# Antibody Fv variants against a bacterial nucleotidyltransferase

The target, a bacterial nucleotidyltransferase: MGKREIFQYIRENKPELEERFAVGKLGLFGSFVREEETAGSDIDLLVSFRREIDLFHFLELKNFLEDHLGKEVDLVMESALKPEIGKRILSEVEYV

The starting Fv, with heavy (H:) and light (L:) chains each numbered sequentially: VH: QVQLQESGPGLVKPSQTLSLTCSFSGFSATDPVYGVGWIRQPSGKGLEWLAYIRGDDKAYYNPSLKSRLTISKDTSKNQVSLKITSVTAADTAVYFCARSSYEGFDYWGQGTLVTVSS VL: DIQMTQSTSSLSASVGDRVTITCRASQRISGFLAWYQQKPGKAVKLLIYYTSNLASGVPSRFSGSGSGTDYTLTISSLQQEDFATYFCQQTNRLPITFGQGTKLEIK

Backbone model:
């Protein structure tokens, strides 16, 4: 599964992501967005929410994405980005 | 300041229902950023997560105990309650309530000991 | 369920020592690991979340690291107030699970 398949799968699930999980934006970054992934690479996703959320909400979303994508997901909340790492992520992220 | 305090019966007889209350201040019972969880610790043992209720009333249960657990919230009193039915000696533990944020369980009560004994 | 194992139940060290406490998950947890400090008669305190982020108000002598199944908490220069039991916790999947704890005793 590569970049295009990830985008397609997320796009197909976007209504449930928005309604059930309050997802605002969901973007791909890291090795998959650069098409440099290996068999052991995690899928790096950047998320924002339409309302504030807690740990269990975040955990449910992460597990939902992992179950549908069949790979480990490194889910990062946009509001939790540290300034320097955040600039790099935001420069490469591609939103679905 | 965020504070949580557990209250419970101290002693419960086997087969009865254990009722616990968490009273808290410093955050709203309806704020969806936070929730309240229950964790217990039998003497000399590790921590076991039991249940969690979110500010929007969604509840989560440890599946190993799910049939015996009920978590509920009284938003007017800033209280969260846990009931455990059909208790046995294995339910003897210190019971903690804790607030959850996106970081984890960031504030805990001091715990209340519950002993199940005839 | 994901089992969390802290292979060392008790450990002794002196003030000023560097101390490392380990935690192993029964399956990959992708860095969703927290550390807690428990002292008798005190509320449990969150120290570290997401493997390496310090919780608010936690001294910089505490640090966390690890990946996959293997994680560590390090205290770079042990202080008297660090005498406590330390627990790891995974938040990768429900149910949330904790390690059995490592009691740190100061010589």
């Amino acid at each position: 599964m590569g970049k295009r398949e990830i985008f397609q799968y997320i796009r197909e699930n976007k209504p449930e992501l928005e309604e059930r999980f309050a997802v605002g934006k969901l973007g791909l970054f890291g090795s998959f967005v650069r098409e440099e992934e290996t068999a052991g690479s995690d899928i790096d996703l950047l998320v924002s929410f339409r309302r504030e959320i807690d740990l269990f909400h975040f955990l449910e979303l992460k597990n939902f994405l992992e179950d549908h994508l069949g790979k480990e997901v490194d889910l990062v909340m946009e509001s939790a980005l540290k300034p320097e790492i955040g600039k790099r992520i935001l420069s490469e992220v591609e939103y679905v | 300041q965020v504070q949580l305090q557990e209250s419970g019966p101290g002693l419960v007889k086997p087969s009865q229902t254990l009722s616990l209350t968490c009273s808290f201040s410093g955050f709203s019972a309806t704020d969806p950023v936070y929730g309240v969880g229950w964790i217990r610790q039998p003497s000399g043992k590790g921590l076991e997560w039991l249940a969690y209720i979110r500010g929007d009333d969604k509840a989560y249960y440890n599946p190993s105990l799910k049939s015996r657990l009920t978590i509920s919230k009284d938003t007017s009193k800033n209280q969260v309650s846990l009931k455990i039915t059909s208790v046995t000696a294995a339910d003897t533990a210190v019971y903690f309530c804790a607030r959850s944020s996106y970081e984890g369980f960031d504030y805990w009560g001091q715990g209340t000991l519950v002993t199940v004994s005839s | 369920d994901i089992q969390m194992t802290q292979s060392t139940s008790s450990l002794s060290a002196s003030v000023g020592d560097r101390v490392t406490i380990t935690c192993r998950a029964s399956q990959r947890i992708s860095g969703f690991l927290a550390w807690y400090q428990q002292k008798p008669g005190k509320a449990v305190k969150l120290l570290i979340y997401y493997t390496s982020n310090l919780a608010s108000g936690v001294p910089s002598r505490f640090s966390g690291s690890g990946s996959g199944t293997d994680y560590t908490l390090t205290i770079s220069s042990l202080q008297q107030e660090d005498f406590a039991t330390y627990f790891c916790q995974q938040t990768n999947r429900l149910p949330i699970t904790f390690g059995q704890g490592t009691k740190l005793e100061i010589k």

All structures and changes in binding described here came from computation, and none was measured.

## CDR-H1 and CDR-H2

The first step combined H:Val33→Gly + H:Tyr60→Phe, and computed binding went up sharply. In CDR-H1, H:Val33 had rested against Glu52 of the target (target residues carry no prefix). Glycine only grazed the loop formed by Glu52, Ile53 and Asp54, while its neighbour H:Pro32 now settled against Arg51. In CDR-H2, phenylalanine kept the tyrosine's ring contacts with Phe56 and Glu60 but gave up the hydrogen bond to Glu60.

Removing the branched valine may have let CDR-H1 fit the target loop more closely, although this step could not divide the credit between the two mutations. Both were carried forward as the baseline.

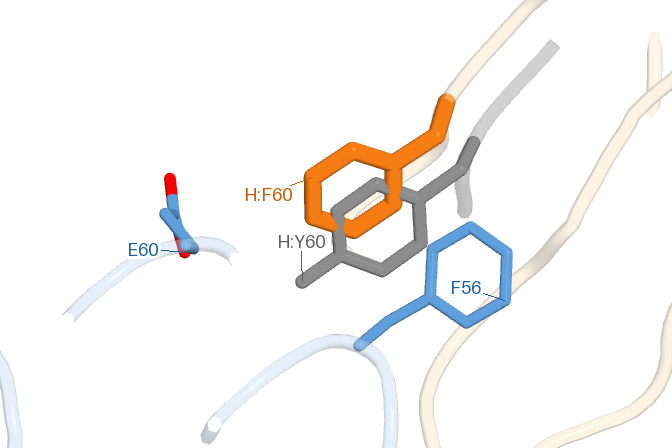
H:Tyr60→Phe beside Phe56 and Glu60, with the old side chain in gray, the new one in orange and target residues in blue. Throughout, dashed lines are the polar contacts of just the one model drawn; only those that persist from model to model count as bonds in the text.

Next, H:Pro32→Thr + H:Tyr34→Glu was predicted to impair binding. Threonine replaced the proline's packing against Arg51 with a hydrogen bond, and the glutamate, like the tyrosine before it, hardly reached Asp54. Nearby, H:Ser100 gained contacts with Asp54 and Phe56, but H:Tyr52 stopped packing against Asp54 and H:Arg54 came away from His57. A carboxylate near Asp54 could have been repelled, or the loop could have missed the stiffness of proline. Neither mutation was kept.

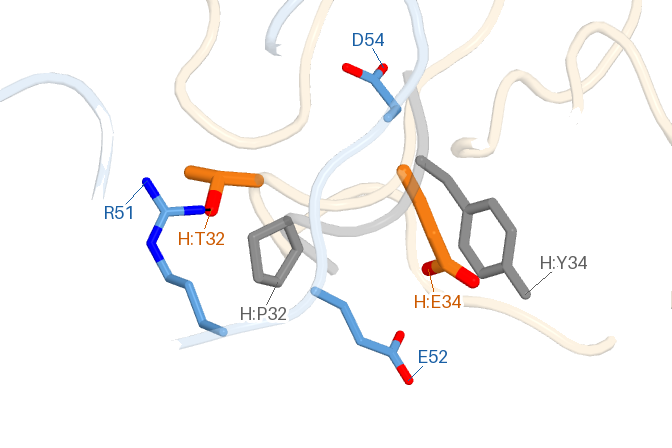
H:Pro32→Thr + H:Tyr34→Glu with target residues Arg51, Glu52 and Asp54.

## CDR-L1 and CDR-H1, with neighbouring loops

With L:Ser30→Gln, predicted binding was essentially unchanged. The serine in CDR-L1 had hydrogen-bonded to Glu72, whereas the longer glutamine reached Lys62 and the backbone of Val73. One set of polar contacts had apparently been traded for another of similar worth, and the baseline retained serine.

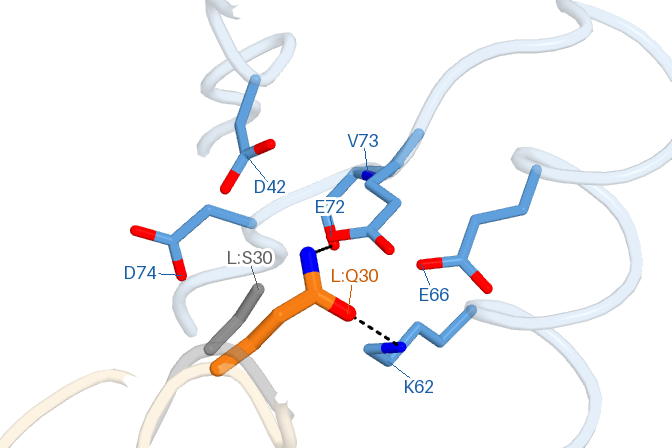
L:Ser30→Gln among target residues including Lys62, Glu72 and Val73.

Back in CDR-H1, H:Gly33→Met made computed binding go down. Methionine lay against Glu52, much as the original valine had, and H:Arg54 lost its contact with His57. Both larger residues tried at this position touched the target more than glycine did, yet belonged to poorer designs. This suggested that a side chain here interfered with the seating of the surrounding loops, and glycine stayed.

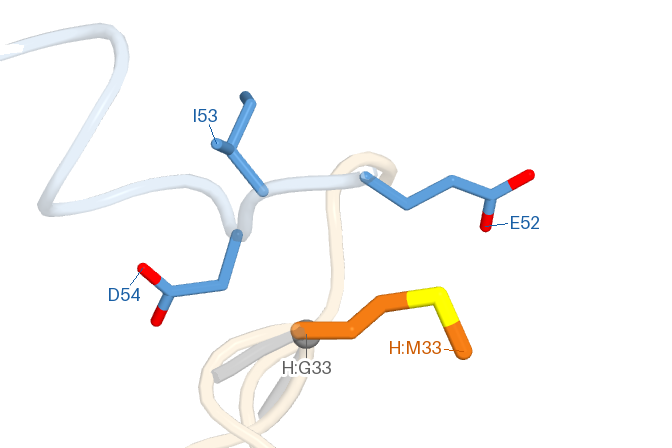
H:Gly33→Met beside the target's Glu52, Ile53 and Asp54.

The following step was L:Phe32→Lys, and the modelled interface improved. Phenylalanine had leaned on Phe58 and Lys62 of the target helix. Lysine instead engaged the adjacent strand, forming a salt bridge with Asp74 and a hydrogen bond to the backbone of Leu75. A flexible side chain ending in a positive charge is well suited to a carboxylate and a backbone carbonyl lying close together, which probably explained the gain.

Contacts also shifted further away. H:Tyr102 formed a main-chain hydrogen bond with Ile53, L:Tyr50 met Ala80, and the backbone of L:Ser52 bonded to Lys82. Meanwhile H:Arg54 no longer sat close to the like charge of Arg51, H:Phe60 left Glu60, and L:Ser30 lost its bond to Glu72. L:Lys32 became part of the baseline.

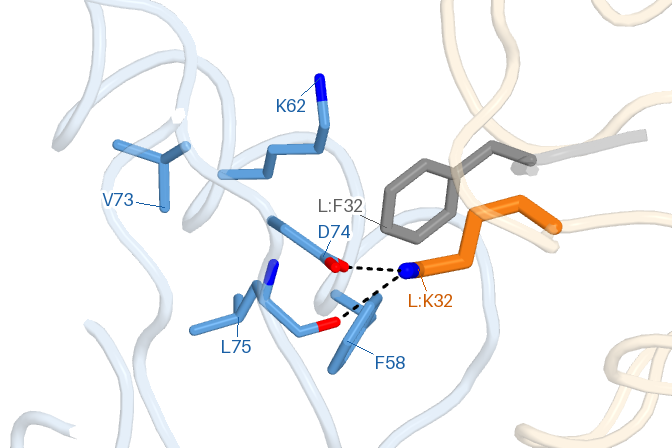
L:Phe32→Lys with target residues Phe58, Lys62, Val73, Asp74 and Leu75.

The pair H:Pro32→Ser + H:Gly55→Ser was predicted to be harmless, with no real gain. Serine preserved the proline's contact with Arg51 and added a hydrogen bond to the backbone of Glu52. Position H:55 had no lasting contact with the target either way. Proline thus seemed dispensable, which cast some suspicion on H:Glu34 in the earlier pair without proving it responsible. The baseline did not change.

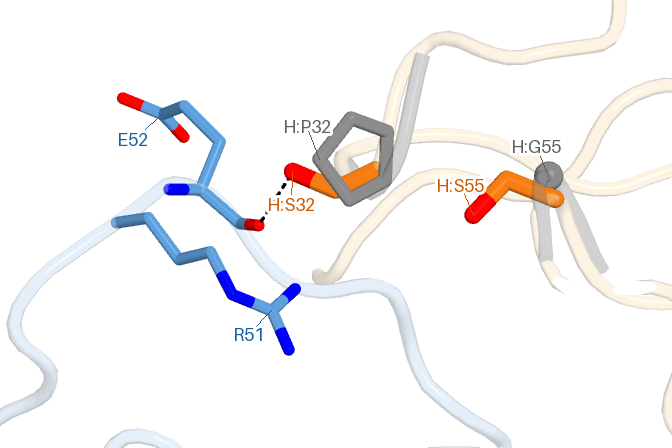
H:Pro32→Ser + H:Gly55→Ser, shown with the target's Arg51 and Glu52.

Predicted binding was reduced by L:Lys32→Tyr + L:Ile96→Leu. Tyrosine recovered the aromatic contacts with Phe58 and Lys62 and still bonded to the Leu75 backbone, but the salt bridge with Asp74 was gone. In CDR-L3, leucine sat against Phe56 as isoleucine had. Among other shifts, L:Arg28 gained a salt bridge with Glu72, while H:Arg54 parted from His57 and L:Tyr50 moved from Ala80 to Val76.

Together with the earlier phenylalanine, this pointed to charge mattering more than ring packing at L:32, although the leucine could have shared the blame. The pair was set aside.

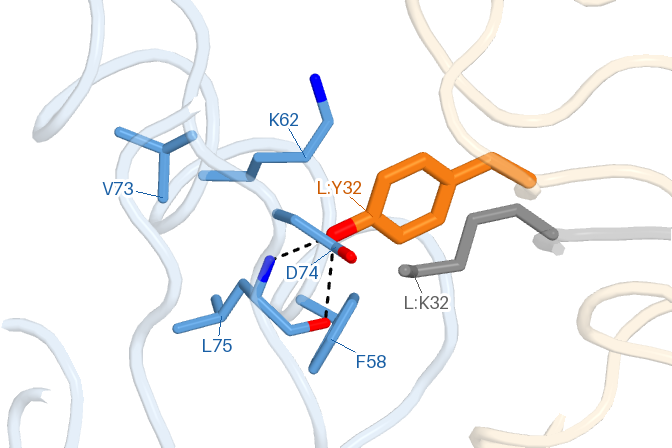
L:Lys32→Tyr facing target residues that include Phe58, Lys62, Asp74 and Leu75.

H:Pro32→Tyr left computed binding about where it was. The tyrosine lay against Arg51 just as proline had. Since proline, serine and tyrosine all made this contact with similar results, the position appeared fairly indifferent to size. Proline remained in the baseline.

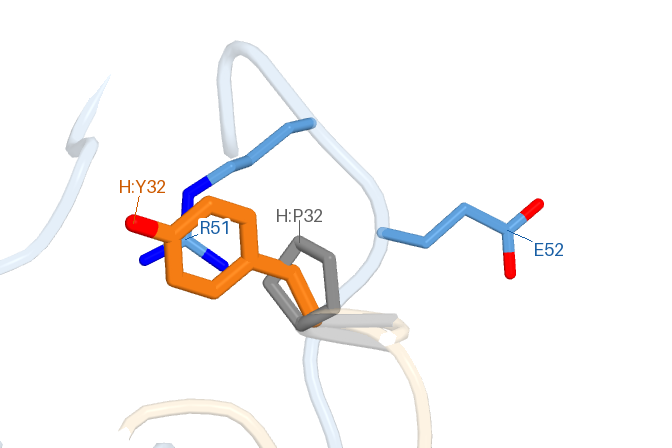
H:Pro32→Tyr next to Arg51 and Glu52 of the target.

## The light-chain framework and the loops around Phe56

The framework mutation L:Tyr49→Val was predicted to be harmless. Tyrosine had only brushed Ala80, and valine made no consistent contact. The hydrogen bond from L:Ser52 to Lys82 changed form, and two others disappeared, those linking H:Tyr102 to Ile53 and L:Asn53 to Ala80. Their loss at little apparent cost suggested that neither was essential. With nothing gained, the valine was not adopted.

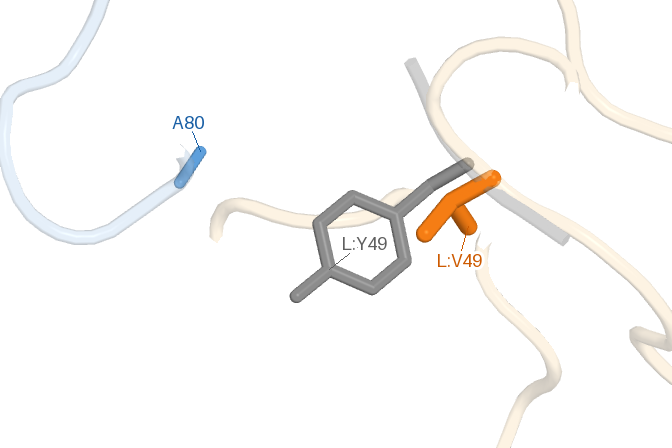
L:Tyr49→Val with the target's Ala80.

After H:Arg54→Trp + H:Tyr102→Arg, the modelled interface deteriorated badly. H:Arg54 had lain along Asp54 and His57 while forming a salt bridge with Glu60. Tryptophan still touched His57 and hydrogen-bonded to Asp54, but could not replace the charge pair. In CDR-H3, H:Tyr102 had covered a hydrophobic patch made of Ile53, Phe58, Met77 and Ala80. Arginine reached only Ile53 and Met77, and lost the main-chain bond to Ile53.

The step therefore removed a positive charge from acidic surroundings and placed one on a nonpolar surface, and either could have been costly. New contacts from H:Ser100 to Asp54 and Phe56 did not compensate, and both mutations were dropped.

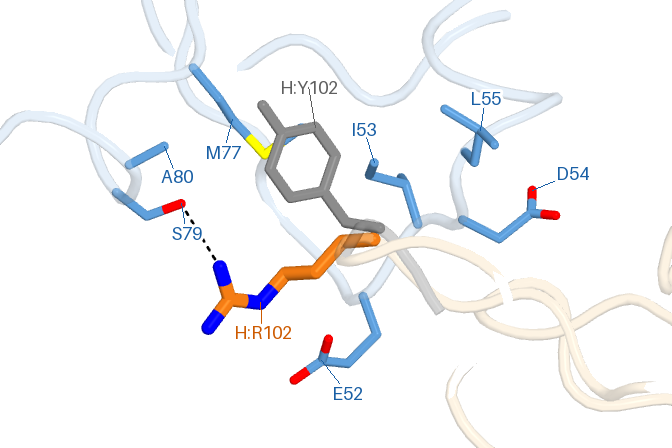
H:Tyr102→Arg amid target residues including Ile53, Met77 and Ala80.

Also in CDR-H3, H:Ser100→Trp + H:Phe105→Trp sent computed binding steeply down. In the baseline, H:Ser100 had been just within reach of Asp54 and Leu55, and H:Phe105 had pressed against Phe56. The variant could not be placed reliably on the target, so its contacts could not be interpreted. Two indole rings may simply have been too bulky for the centre of the interface. The baseline stood.

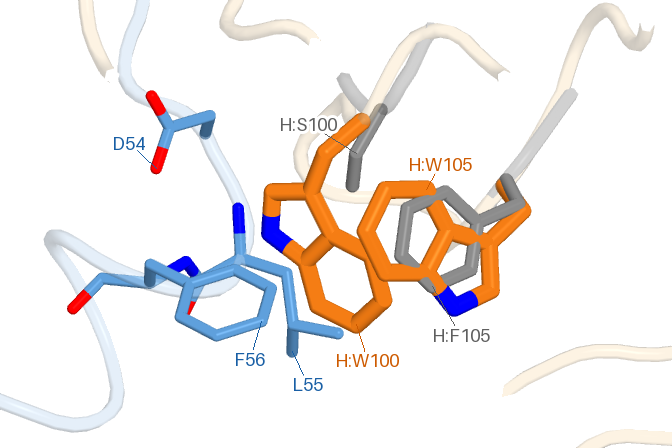
H:Ser100→Trp + H:Phe105→Trp laid onto the baseline's pose, with target residues Asp54, Leu55 and Phe56.

## CDR-L2, CDR-H2 and CDR-L3

In CDR-L2, L:Asn53→Gly was predicted to be harmful. Asparagine had hydrogen-bonded to the backbone of Ala80, and glycine offered nothing in its place. H:Tyr102 also lost its main-chain bond with Ile53, L:Tyr50 left Ala80 and H:Phe105 left Phe56. H:Arg54 again approached Arg51, though H:Phe60 and L:Asn92 picked up contacts with Glu60 and Lys62, respectively.

The same two hydrogen bonds had vanished without penalty in the L:Val49 variant, so the wider loss of packing, or the extra flexibility of glycine, seemed a likelier cause. Asparagine was retained.

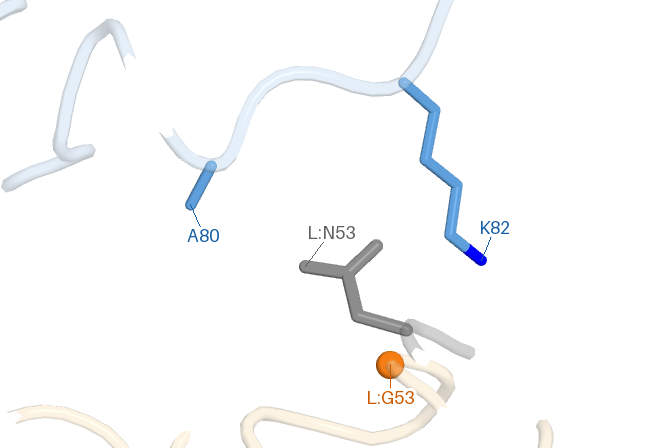
L:Asn53→Gly near the target's Ala80 and Lys82.

One residue away, L:Ser52→Gly left predicted binding practically unchanged. This position bonded to Lys82 through the backbone, and glycine did the same, so the serine side chain appeared to contribute little. The mutation was not carried forward.

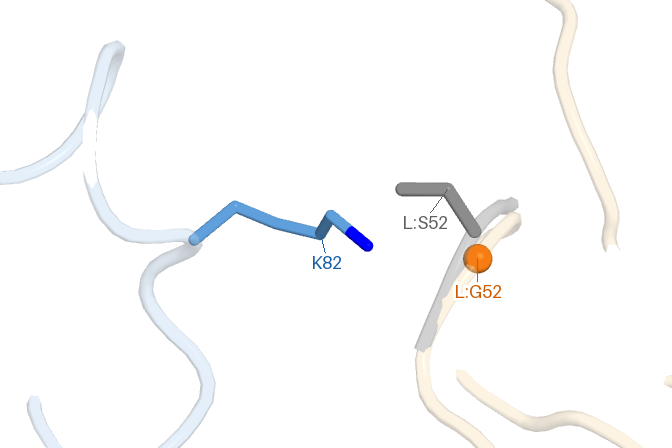
L:Ser52→Gly beside Lys82 of the target.

The combination H:Arg54→Leu + L:Ile96→Met was predicted to impair binding severely. Leucine made only glancing contact with Asp54 and Phe56, giving up the arginine's packing against Asp54 and His57 and its salt bridge with Glu60. Methionine kept the isoleucine's contact with Phe56 and extended to Leu55 and Leu59, but the broader contact did not rescue the design.

Both steps that removed H:Arg54 had fared very poorly, consistent with a need for a long, positive side chain there. Each included a second mutation, however, and both replacements of L:Ile96 had also occurred in poorer designs. The baseline kept arginine and isoleucine.

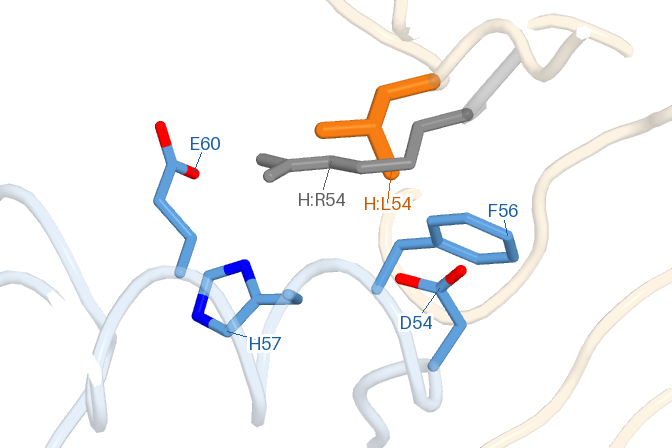
H:Arg54→Leu with target residues Asp54, Phe56, His57 and Glu60.

With L:Ala55→Leu, computed binding went up. Neither alanine nor leucine made a stable contact with the target, and the only new interaction was between L:Tyr50 and Val76. The contacts did not directly explain the result, although the larger side chain may have supported CDR-L2 from within the antibody. The leucine joined the baseline.

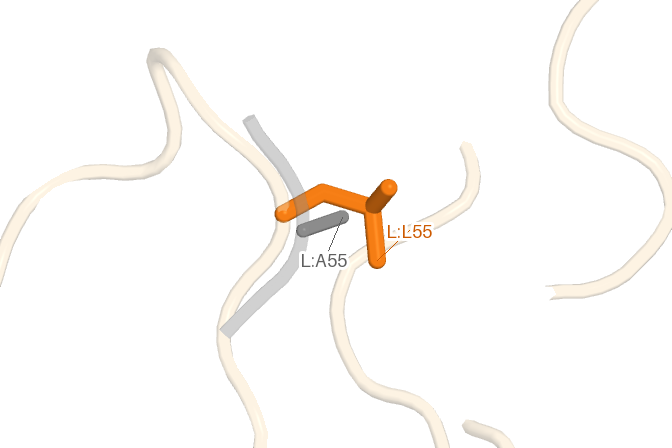
L:Ala55→Leu, with no target residue near enough to be drawn.

## The interface as a whole

The best design carried H:Val33→Gly + H:Tyr60→Phe + L:Phe32→Lys + L:Ala55→Leu, and its predicted binding was greatly improved over that of the starting Fv.

Its sequence: VH: QVQLQESGPGLVKPSQTLSLTCSFSGFSATDPGYGVGWIRQPSGKGLEWLAYIRGDDKAFYNPSLKSRLTISKDTSKNQVSLKITSVTAADTAVYFCARSSYEGFDYWGQGTLVTVSS VL: DIQMTQSTSSLSASVGDRVTITCRASQRISGKLAWYQQKPGKAVKLLIYYTSNLLSGVPSRFSGSGSGTDYTLTISSLQQEDFATYFCQQTNRLPITFGQGTKLEIK

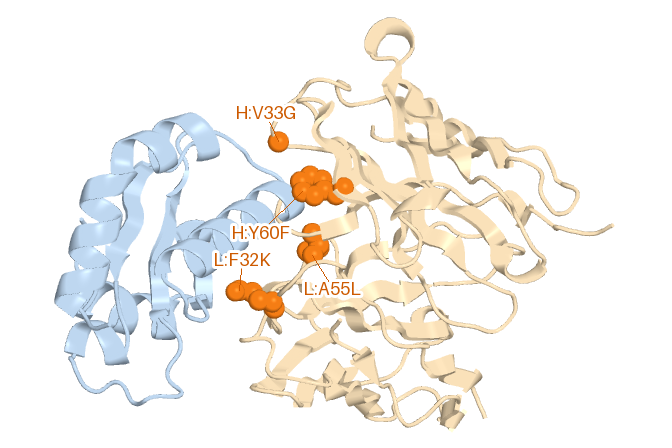
The final complex, with the target in pale blue, the binder in pale orange and the side chains that differ from the start as orange spheres.

The predictions favored a binder that enclosed the target's Phe56 in aromatic and aliphatic side chains, here H:Trp49, H:Tyr52, H:Phe60, H:Phe105, L:Leu94 and L:Ile96. Next to this cluster, H:Ser101 paired with the backbone of Leu55, and the ring of H:Tyr102 covered Ile53, Phe58 and Met77. Around that nonpolar centre, the preferred designs met acidic residues with positive charges: H:Arg54 and H:Lys58 at Glu60, L:Lys32 at Asp74, and L:Arg93 at Glu66 and Glu72. Of these, only L:Lys32 was tested by a single mutation.

The predictions also favored glycine at H:33, asparagine over glycine at L:53, and leucine over alanine at L:55, away from the contact surface. They tolerated serine or tyrosine at H:32 and the substitutions tried at H:55, L:30, L:49 and L:52. They argued against a large side chain at H:33 and an aromatic ring in place of L:Lys32. With less certainty, because the mutations came in pairs, they also disfavored an acid at H:34, an uncharged residue at H:54, a charge at H:102, replacement of L:Ile96, and added bulk at H:100 and H:105.